Editing a nanobody against elongation factor Tu

The target is elongation factor Tu from Oxalobacteraceae, possibly a single domain of it: MDLESMHNIVADITFSDDVPEPKVKGVRSGYAPHHKFSEVDWLASGFHEYQDEILHFPGETIEAKIRFVSWEHLRDFVKPGVSFEVRELHRVVGTGLVKEVSG

The starting nanobody, numbered sequentially along its chain: QVQLQESGGGLVQAGGSLRLSCAASGSTSRINFVGWYRQAPGKEREQVAGIFSDGDLDYADSVKGRFTISRDNDTVYLQMNSLKPEDTAVYYCAAIVLVGGRRPLELSYWGQGTQVTVSS

Computed backbone of the complex, before any changes:
């Protein structure tokens, strides 16, 4: 099994610096936020893997491979070019743009 | 409706091993995913490993080759080998359930956490 084939999407993630509590501590691979897609009325848990092992901070845009817990129930709404919010529960911390759908 | 109880944390020297356990009770038949997460002081909580209901596994890059997740009935284990000081954190077990038919809702249930401290 190829571990890189276990992700569902590749997305560009931008963490916001103009929200009440920006991710100023930084995030790295293993970050596990919620994702809100506009056509989906529930929050989807997913896991981010970035191309490096360093911390990433508000204002950066970075490519993430994301694997969703409930992909089977999400896949029909997720296509290249779709935008989503990155959230911690209902608190918006960033945005994402789907580049590829792999699984 | 799911309750989780972690155990197995403690103090260990670098290079050592620990085995964490996460016992699930309640309405466990609907659990879609069980994961181990960790949070070190001053850092964001991060996913370490997870196991899907179909048996598929997921590991964070930082632990691949050192940690092994497994499941026996309603208990999920995390075998942690070759521990490093940077593995020091509170480790949490979480279960994710997708409820509802036509309008699904993802629910998360969390354990209380167990401290792992790796000294050099």
């Amino acid at each position: 099994m190829d571990l890189e084939s276990m992700h569902n999407i590749v997305a560009d993630i931008t963490f916001s610096d103009d929200v009440p509590e920006p991710k100023v501590k930084g995030v790295r691979s293993g970050y596990a936020p919620h994702h809100k897609f506009s056509e989906v009325d529930w929050l989807a848990s997913g896991f981010h893997e970035y191309q490096d092992e360093i911390l990433h901070f508000p204002g950066e845009t970075i490519e993430a491979k994301i694997r969703f817990v409930s992909w089977e129930h999400l896949r029909d709404f997720v296509k290249p070019g779709v935008s989503f919010e990155v959230r911690e529960l209902h608190r918006v911390v960033g945005t994402g743009l789907v580049k590829e759908v792999s699984g | 409706q799911v309750q989780l109880q972690e155990s197995g944390g403690g103090l260990v020297q670098a290079g050592g091993s620990l085995r964490l356990s996460c016992a699930a009770s309640g309405s466990t038949s609907r659990i879609n995913f069980v994961g181990w997460y960790r949070q070190a002081p001053g850092k964001e909580r991060e996913q370490v490993a997870g196991i899907f209901s179909d048996g598929d596994l997921d590991y964070a890059d930082s632990v691949k080759g050192r940690f092994t997740i497994s499941r026996d009935n309603d208990t999920v284990y995390l075998q942690m080998n070759s521990l490093k000081p940077e593995d020091t954190a509170v480790y949490y077990c979480a279960a994710i359930v997708l409820v509802g038919g036509r309008r699904p809702l993802e629910l998360s249930y969390w354990g209380q956490g167990t401290q792992v401290t790796v000294s050099s």

All structures here are computer models, and every effect on binding is predicted by scoring them, not measured.

What happens with F33W+E106I? Computed binding goes down sharply, and the starting design remains the parent. In that design, the binder's Phe33 in CDR1 rests on target Phe47 and Val69. Glu106 in CDR3 lies against target Trp42, Ala44 and Ser45 and hydrogen-bonds to Ser45 and Ser70. The variant cannot be placed with confidence. Isoleucine cannot make those side-chain bonds and tryptophan may be too bulky, but either edit could be responsible.

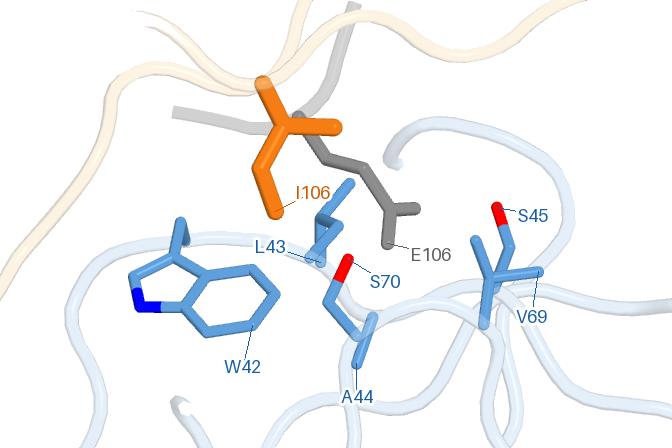
E106I, overlaid on the parent's pose near target Trp42, Ser45 and Ser70, with the old side chain gray, the new one orange and target residues blue. These views use one predicted model apiece and draw its polar contacts as dashes; the text follows the consensus of the predictions, so the two can differ.

How does N32L+L105Y fare? Predicted binding is reduced. In CDR1, Asn32 hydrogen-bonds to target Ser70 and the backbone of Val69, whereas leucine only leans on them. CDR3 position 105 just grazes target Trp42 with either side chain. Binder Phe52 gains contact with target Phe47, but framework Tyr37 and Glu44 lose packing. The missing hydrogen bonds may contribute, though the two edits are not tested separately.

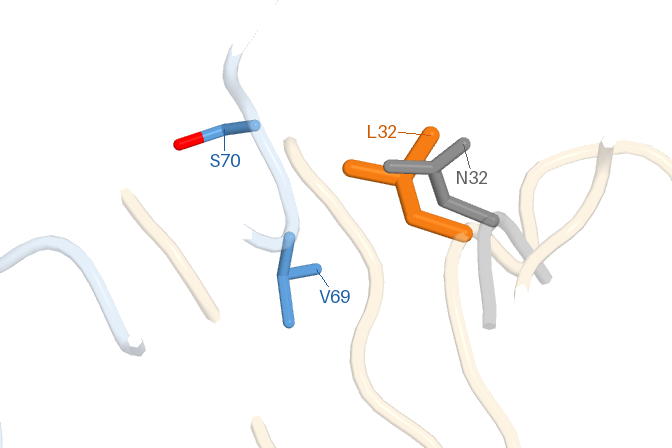
N32L beside target Val69 and Ser70.

And F52L on its own? It is predicted to be strongly deleterious. Phe52 in CDR2 lies against target Arg67 and Val69, and with leucine no reliable pose emerges. A flat aromatic ring can cover both an arginine and a hydrophobic neighbour, which a smaller, branched side chain probably cannot.

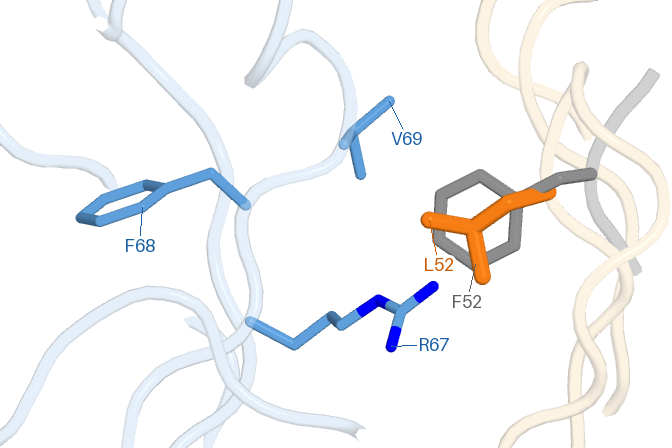
F52L with target Arg67, Phe68 and Val69.

What does F33G do? The variant is expected to be a much weaker binder. Glycine removes the ring that sits on target Phe47 and Val69, and the model finds no convincing pose. The likely cost is an uncovered hydrophobic patch, perhaps along with a floppier CDR1.

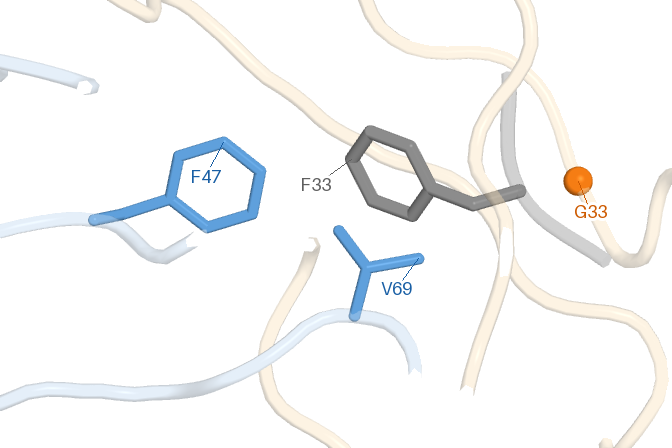
F33G superimposed on the parent's pose, with target Phe47 and Val69.

What comes of D56N+L57M in CDR2? This pair is far inferior by the score. The parent holds target Arg67 through a salt bridge from Asp56 and a hydrogen bond from the backbone of Leu57. The variant's placement is uncertain. Asparagine keeps aspartate's shape but lacks its charge, a plausible cause, although methionine's share is unknown.

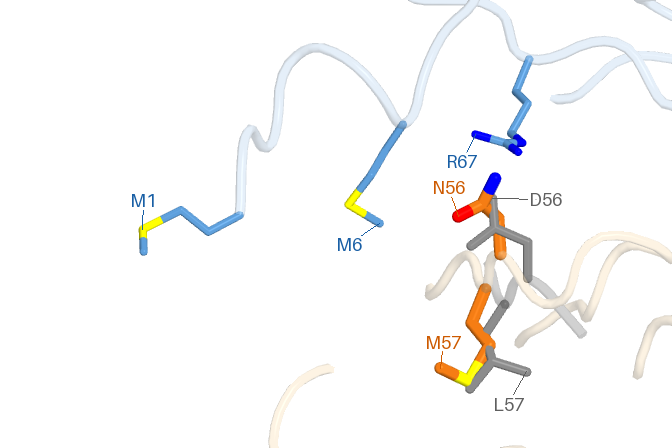
D56N+L57M near target Met1, Met6 and Arg67.

What about D56N+L57Y? Computed binding goes down. Asn56 only brushes target Arg67, so that salt bridge is gone. Tyr57 gives up the backbone bond to Arg67 and instead lies on target Met1, hydrogen-bonding to its backbone. Framework Tyr37, Glu44 and Glu46 also lose packing. A new hold on the target's chain end seems not to repay these losses.

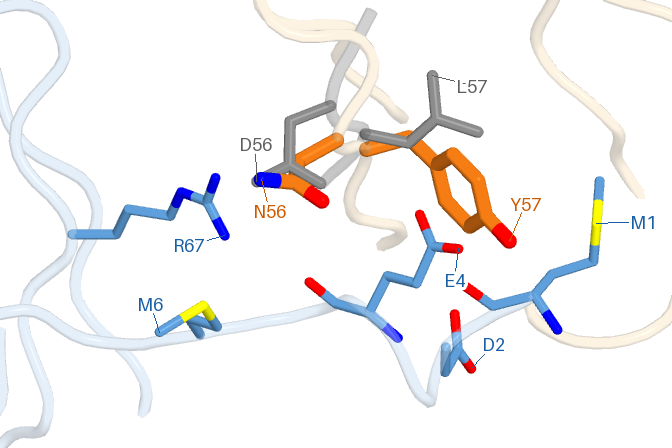
D56N+L57Y with target Met1, Met6 and Arg67.

How does R103K in CDR3 turn out? Predicted binding is greatly reduced. Arginine and lysine are both positive, and each makes only glancing contact with target Asp41. Elsewhere, binder Gln47 gains packing on target Gly30, while Leu57 loses its backbone bond to target Arg67. The contacts at the edited site do not explain so large a drop.

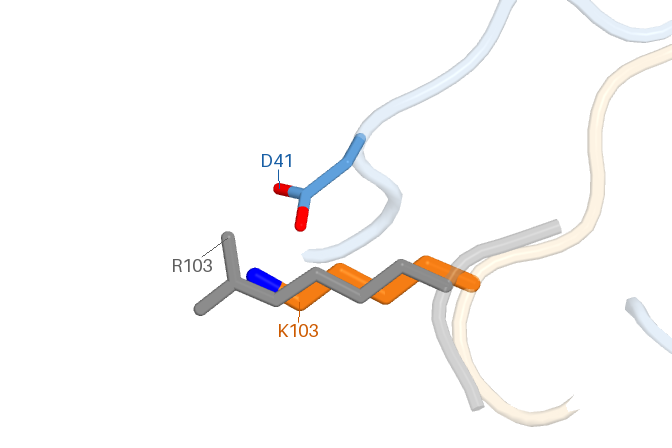
R103K next to target Asp41.

What is the effect of F52A+S108D? The combination is predicted to be highly deleterious. Alanine strips away the ring covering target Arg67 and Val69, and no dependable pose is found. Ser108 in CDR3 has no lasting contact with the target to lose. Given the F52L result, the missing ring is the likelier cause, though the added charge could matter too.

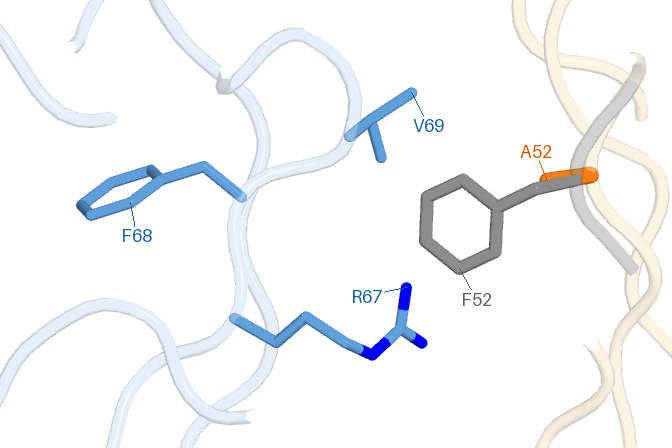
F52A with target Arg67, Phe68 and Val69.

Where does L98I lead? The variant is inferior by the score. Leu98 in CDR3 sits against target Ser70 and His73, and isoleucine touches the same two residues, so the contacts offer no explanation. Branching closer to the backbone may make for a poorer fit.

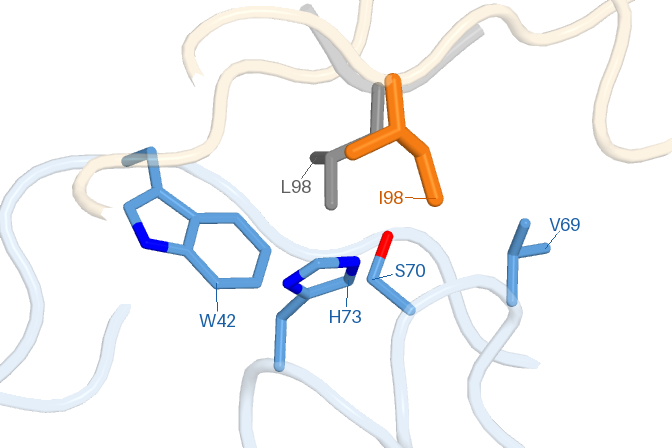
L98I among target Trp42, Val69, Ser70 and His73.

What happens with N32S+F52E? Computed binding falls steeply, and the pose becomes uncertain. Serine may be too short to keep Asn32's hydrogen bonds to target Val69 and Ser70. Glutamate could in principle pair with target Arg67, but it replaces Phe52's ring with a charge beside hydrophobic Val69. The result fits the other losses of that ring without isolating either edit.

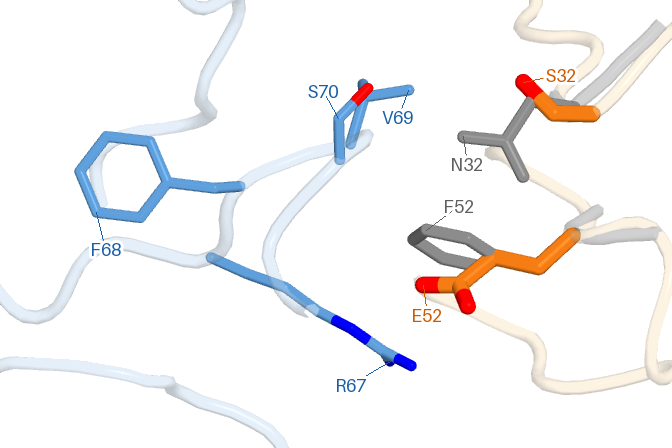
N32S+F52E laid over the parent's pose, with target Arg67, Val69 and Ser70.

How does L57D do? It is expected to give a far weaker binder. Leu57 bonds to target Arg67 through its backbone, which aspartate shares, yet the variant has no trustworthy pose. That contact therefore does not account for the result. A short, charged side chain may unsettle CDR2 or sit poorly near target Met6.

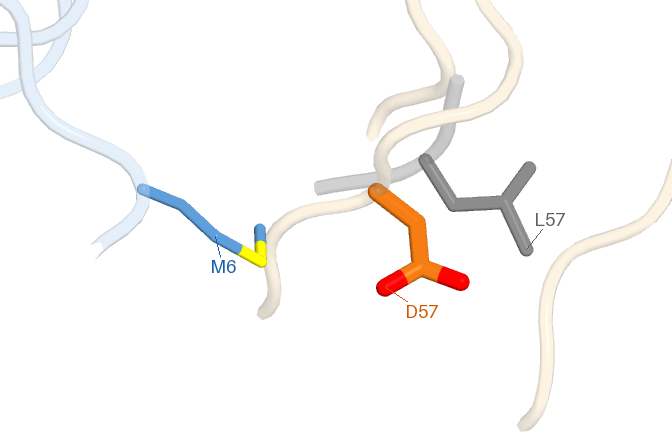
L57D near target Met6.

And D56K? Predicted binding is much reduced. Lysine replaces the acidic partner of target Arg67 with a positive charge, and the model cannot settle on a pose. Turning attraction into repulsion is the probable reason, in line with both D56N variants.

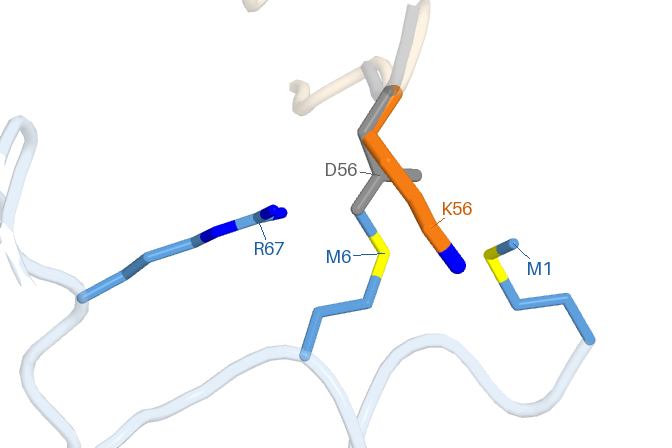
D56K placed on the parent's pose, with target Met1, Met6 and Arg67.

What does D58R+L105R bring? Computed binding goes up, and this variant becomes the parent. In CDR2, Asp58's salt bridge with target Arg67 gives way to Arg58 lying on target Phe47. Arg105, like the leucine, scarcely reaches target Trp42.

The pose also shifts. Binder Asp54 now pairs with target Arg67, Phe52 reaches target Phe47 and Asn32 packs against target Val69, while framework Tyr37 and Glu44 lose packing. Arginine's flat, charged end suits an aromatic ring, and Arg67 gets a replacement partner. This may explain the gain, though neither edit is tested alone.

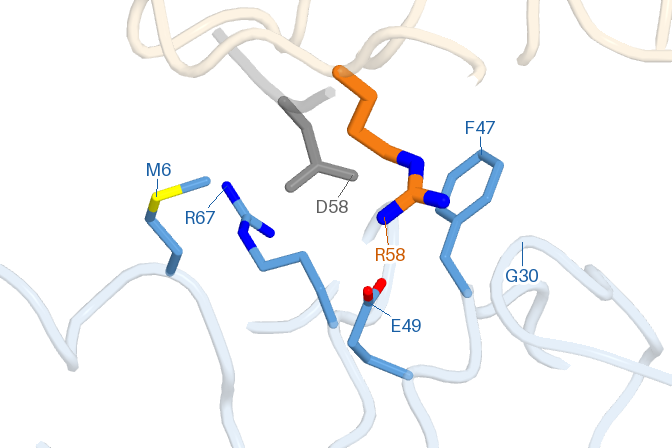
D58R with target Phe47, Glu49 and Arg67.

How does F33R fare in this parent? It is predicted to be severely deleterious. Phe33 still covers target Phe47 and Val69, and arginine there yields no credible pose. The swap probably pushes a charge into a hydrophobic contact that needs a ring.

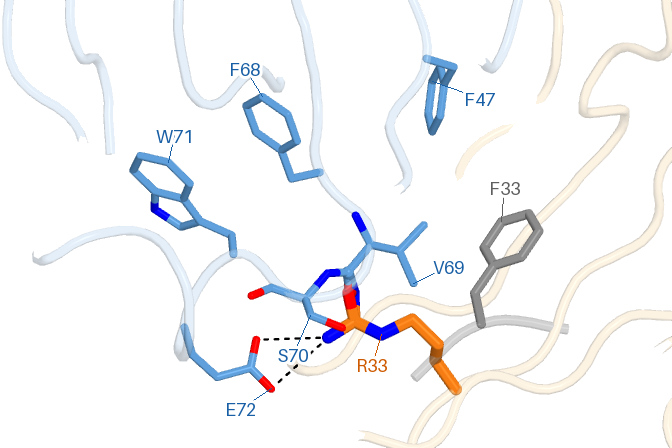
F33R near target Phe47, Val69 and Ser70.

What about R103N? Predicted binding is reduced. In the current parent, Arg103 forms a salt bridge with target Asp41, which the shorter, neutral asparagine hardly reaches. Losing that pair may be the cost. Since lysine also did poorly in the earlier parent, charge alone is unlikely to be all that arginine supplies.

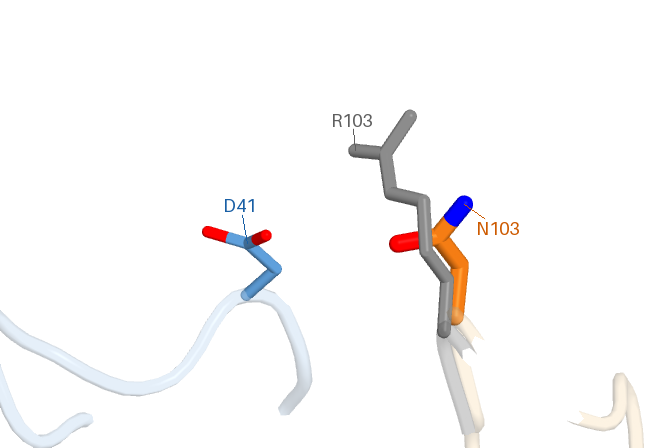
R103N beside target Asp41.

What does L98F do? The edit is predicted to be beneficial and is carried forward. In this pose Leu98 touches target Trp42 and His73. Phenylalanine keeps both and adds Ser70, against which binder Glu106 now also packs. A broad ring seems to fill the space by these two aromatic target residues better than leucine does. With L98I, this suggests that shape matters here as well as hydrophobicity.

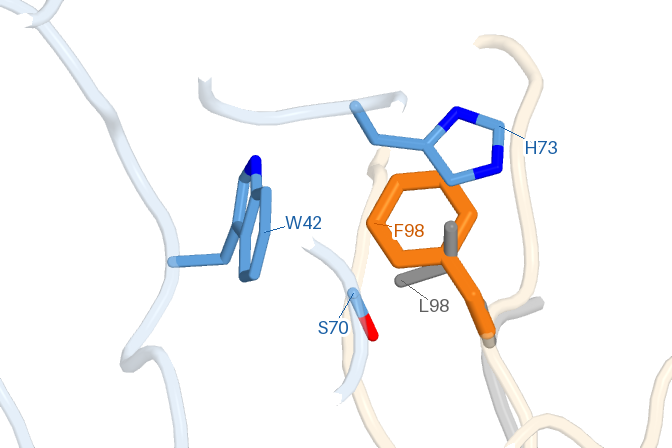
L98F with target Trp42, Ser70 and His73.

What comes of N32G+D56E? The variant is superior by the score and becomes the new parent. Gly32 gives up the hydrogen bond to target Ser70 and only skims Val69. Glu56 keeps aspartate's salt bridge with target Arg67 and its contact with Met6, and now lies against Arg67 as well. Binder Pro104 and Glu106 lose packing on target Trp42 and Ser70, respectively. The longer acid may fit Arg67 better, or glycine may relax CDR1, and the credit cannot be divided. Asn32's hydrogen bond is evidently dispensable in this setting.

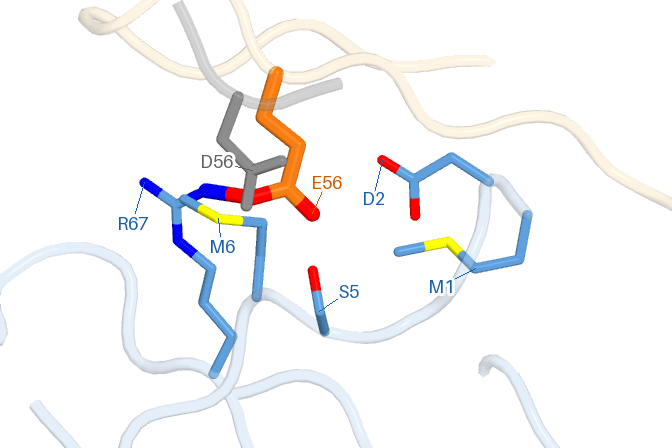
D56E with target Met1, Met6 and Arg67.

How does F33Y compare? Predicted binding is essentially unchanged, and the parent keeps Phe33. Tyrosine rests on target Phe47 and Val69 just as phenylalanine does. The shared six-membered ring appears to do the work, with the hydroxyl tolerated but adding nothing.

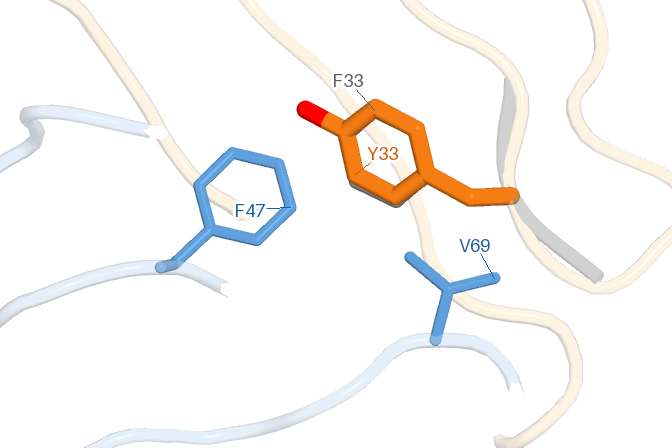
F33Y against target Phe47 and Val69.

And L57M+P104A? The pair is predicted to be neutral and is not kept. By now Leu57 only grazes target Met1, and methionine makes no steady contact. CDR3 position 104 just brushes target Trp42 as either proline or alanine. Framework Gln47 loses contact with target Phe47 at no evident cost. Both edited positions seem peripheral in this pose, which hints that D56N was the larger problem in D56N+L57M, although the parent differed.

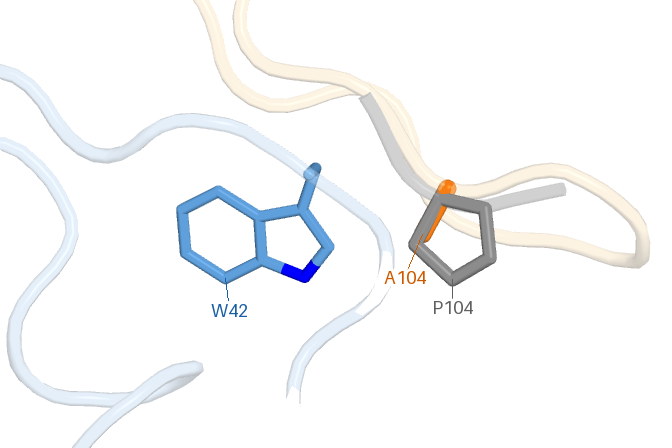
P104A near target Trp42.

Which design is best overall? It carries N32G+D56E+D58R+L98F+L105R and is expected to be a much stronger binder than the start, with a confidently modelled interface.

Its sequence is: QVQLQESGGGLVQAGGSLRLSCAASGSTSRIGFVGWYRQAPGKEREQVAGIFSDGELRYADSVKGRFTISRDNDTVYLQMNSLKPEDTAVYYCAAIVFVGGRRPRELSYWGQGTQVTVSS

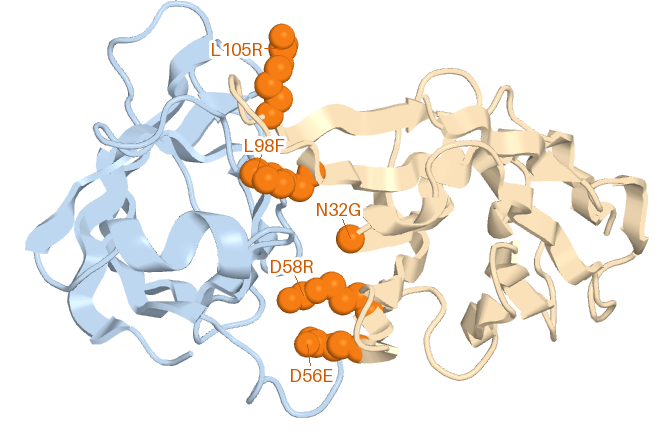
The whole final complex, with the target pale blue, the binder pale orange and side chains that differ from the start as orange spheres.

What does this target want from a binder? The predictions favor aromatic rings over its hydrophobic surface. Phenylalanine or tyrosine at binder position 33 and phenylalanine at 52 cover target Phe47 and Val69, with binder Ile96 also on Val69. Phenylalanine at 98 spans target Trp42, Ser70 and His73.

Around these rings, they favor matched charges and hydrogen bonds. Binder Asp54 and Glu56 pair with target Arg67, while Arg58 lies on target Met1 and Phe47 and pairs with Glu49. Binder Glu106 hydrogen-bonds to target Ser45 and Ser70, and framework Glu44 pairs with target Lys25, though neither is tested alone. Arg103 is best kept, even though it is not among the final model's main contacts.

The predictions argue against losing the ring at binder position 33 or 52, a neutral or positive residue at 56, aspartate at 57 and isoleucine at 98. Even conservative swaps can be costly by the score, so each side chain should match its site in shape as well as in charge.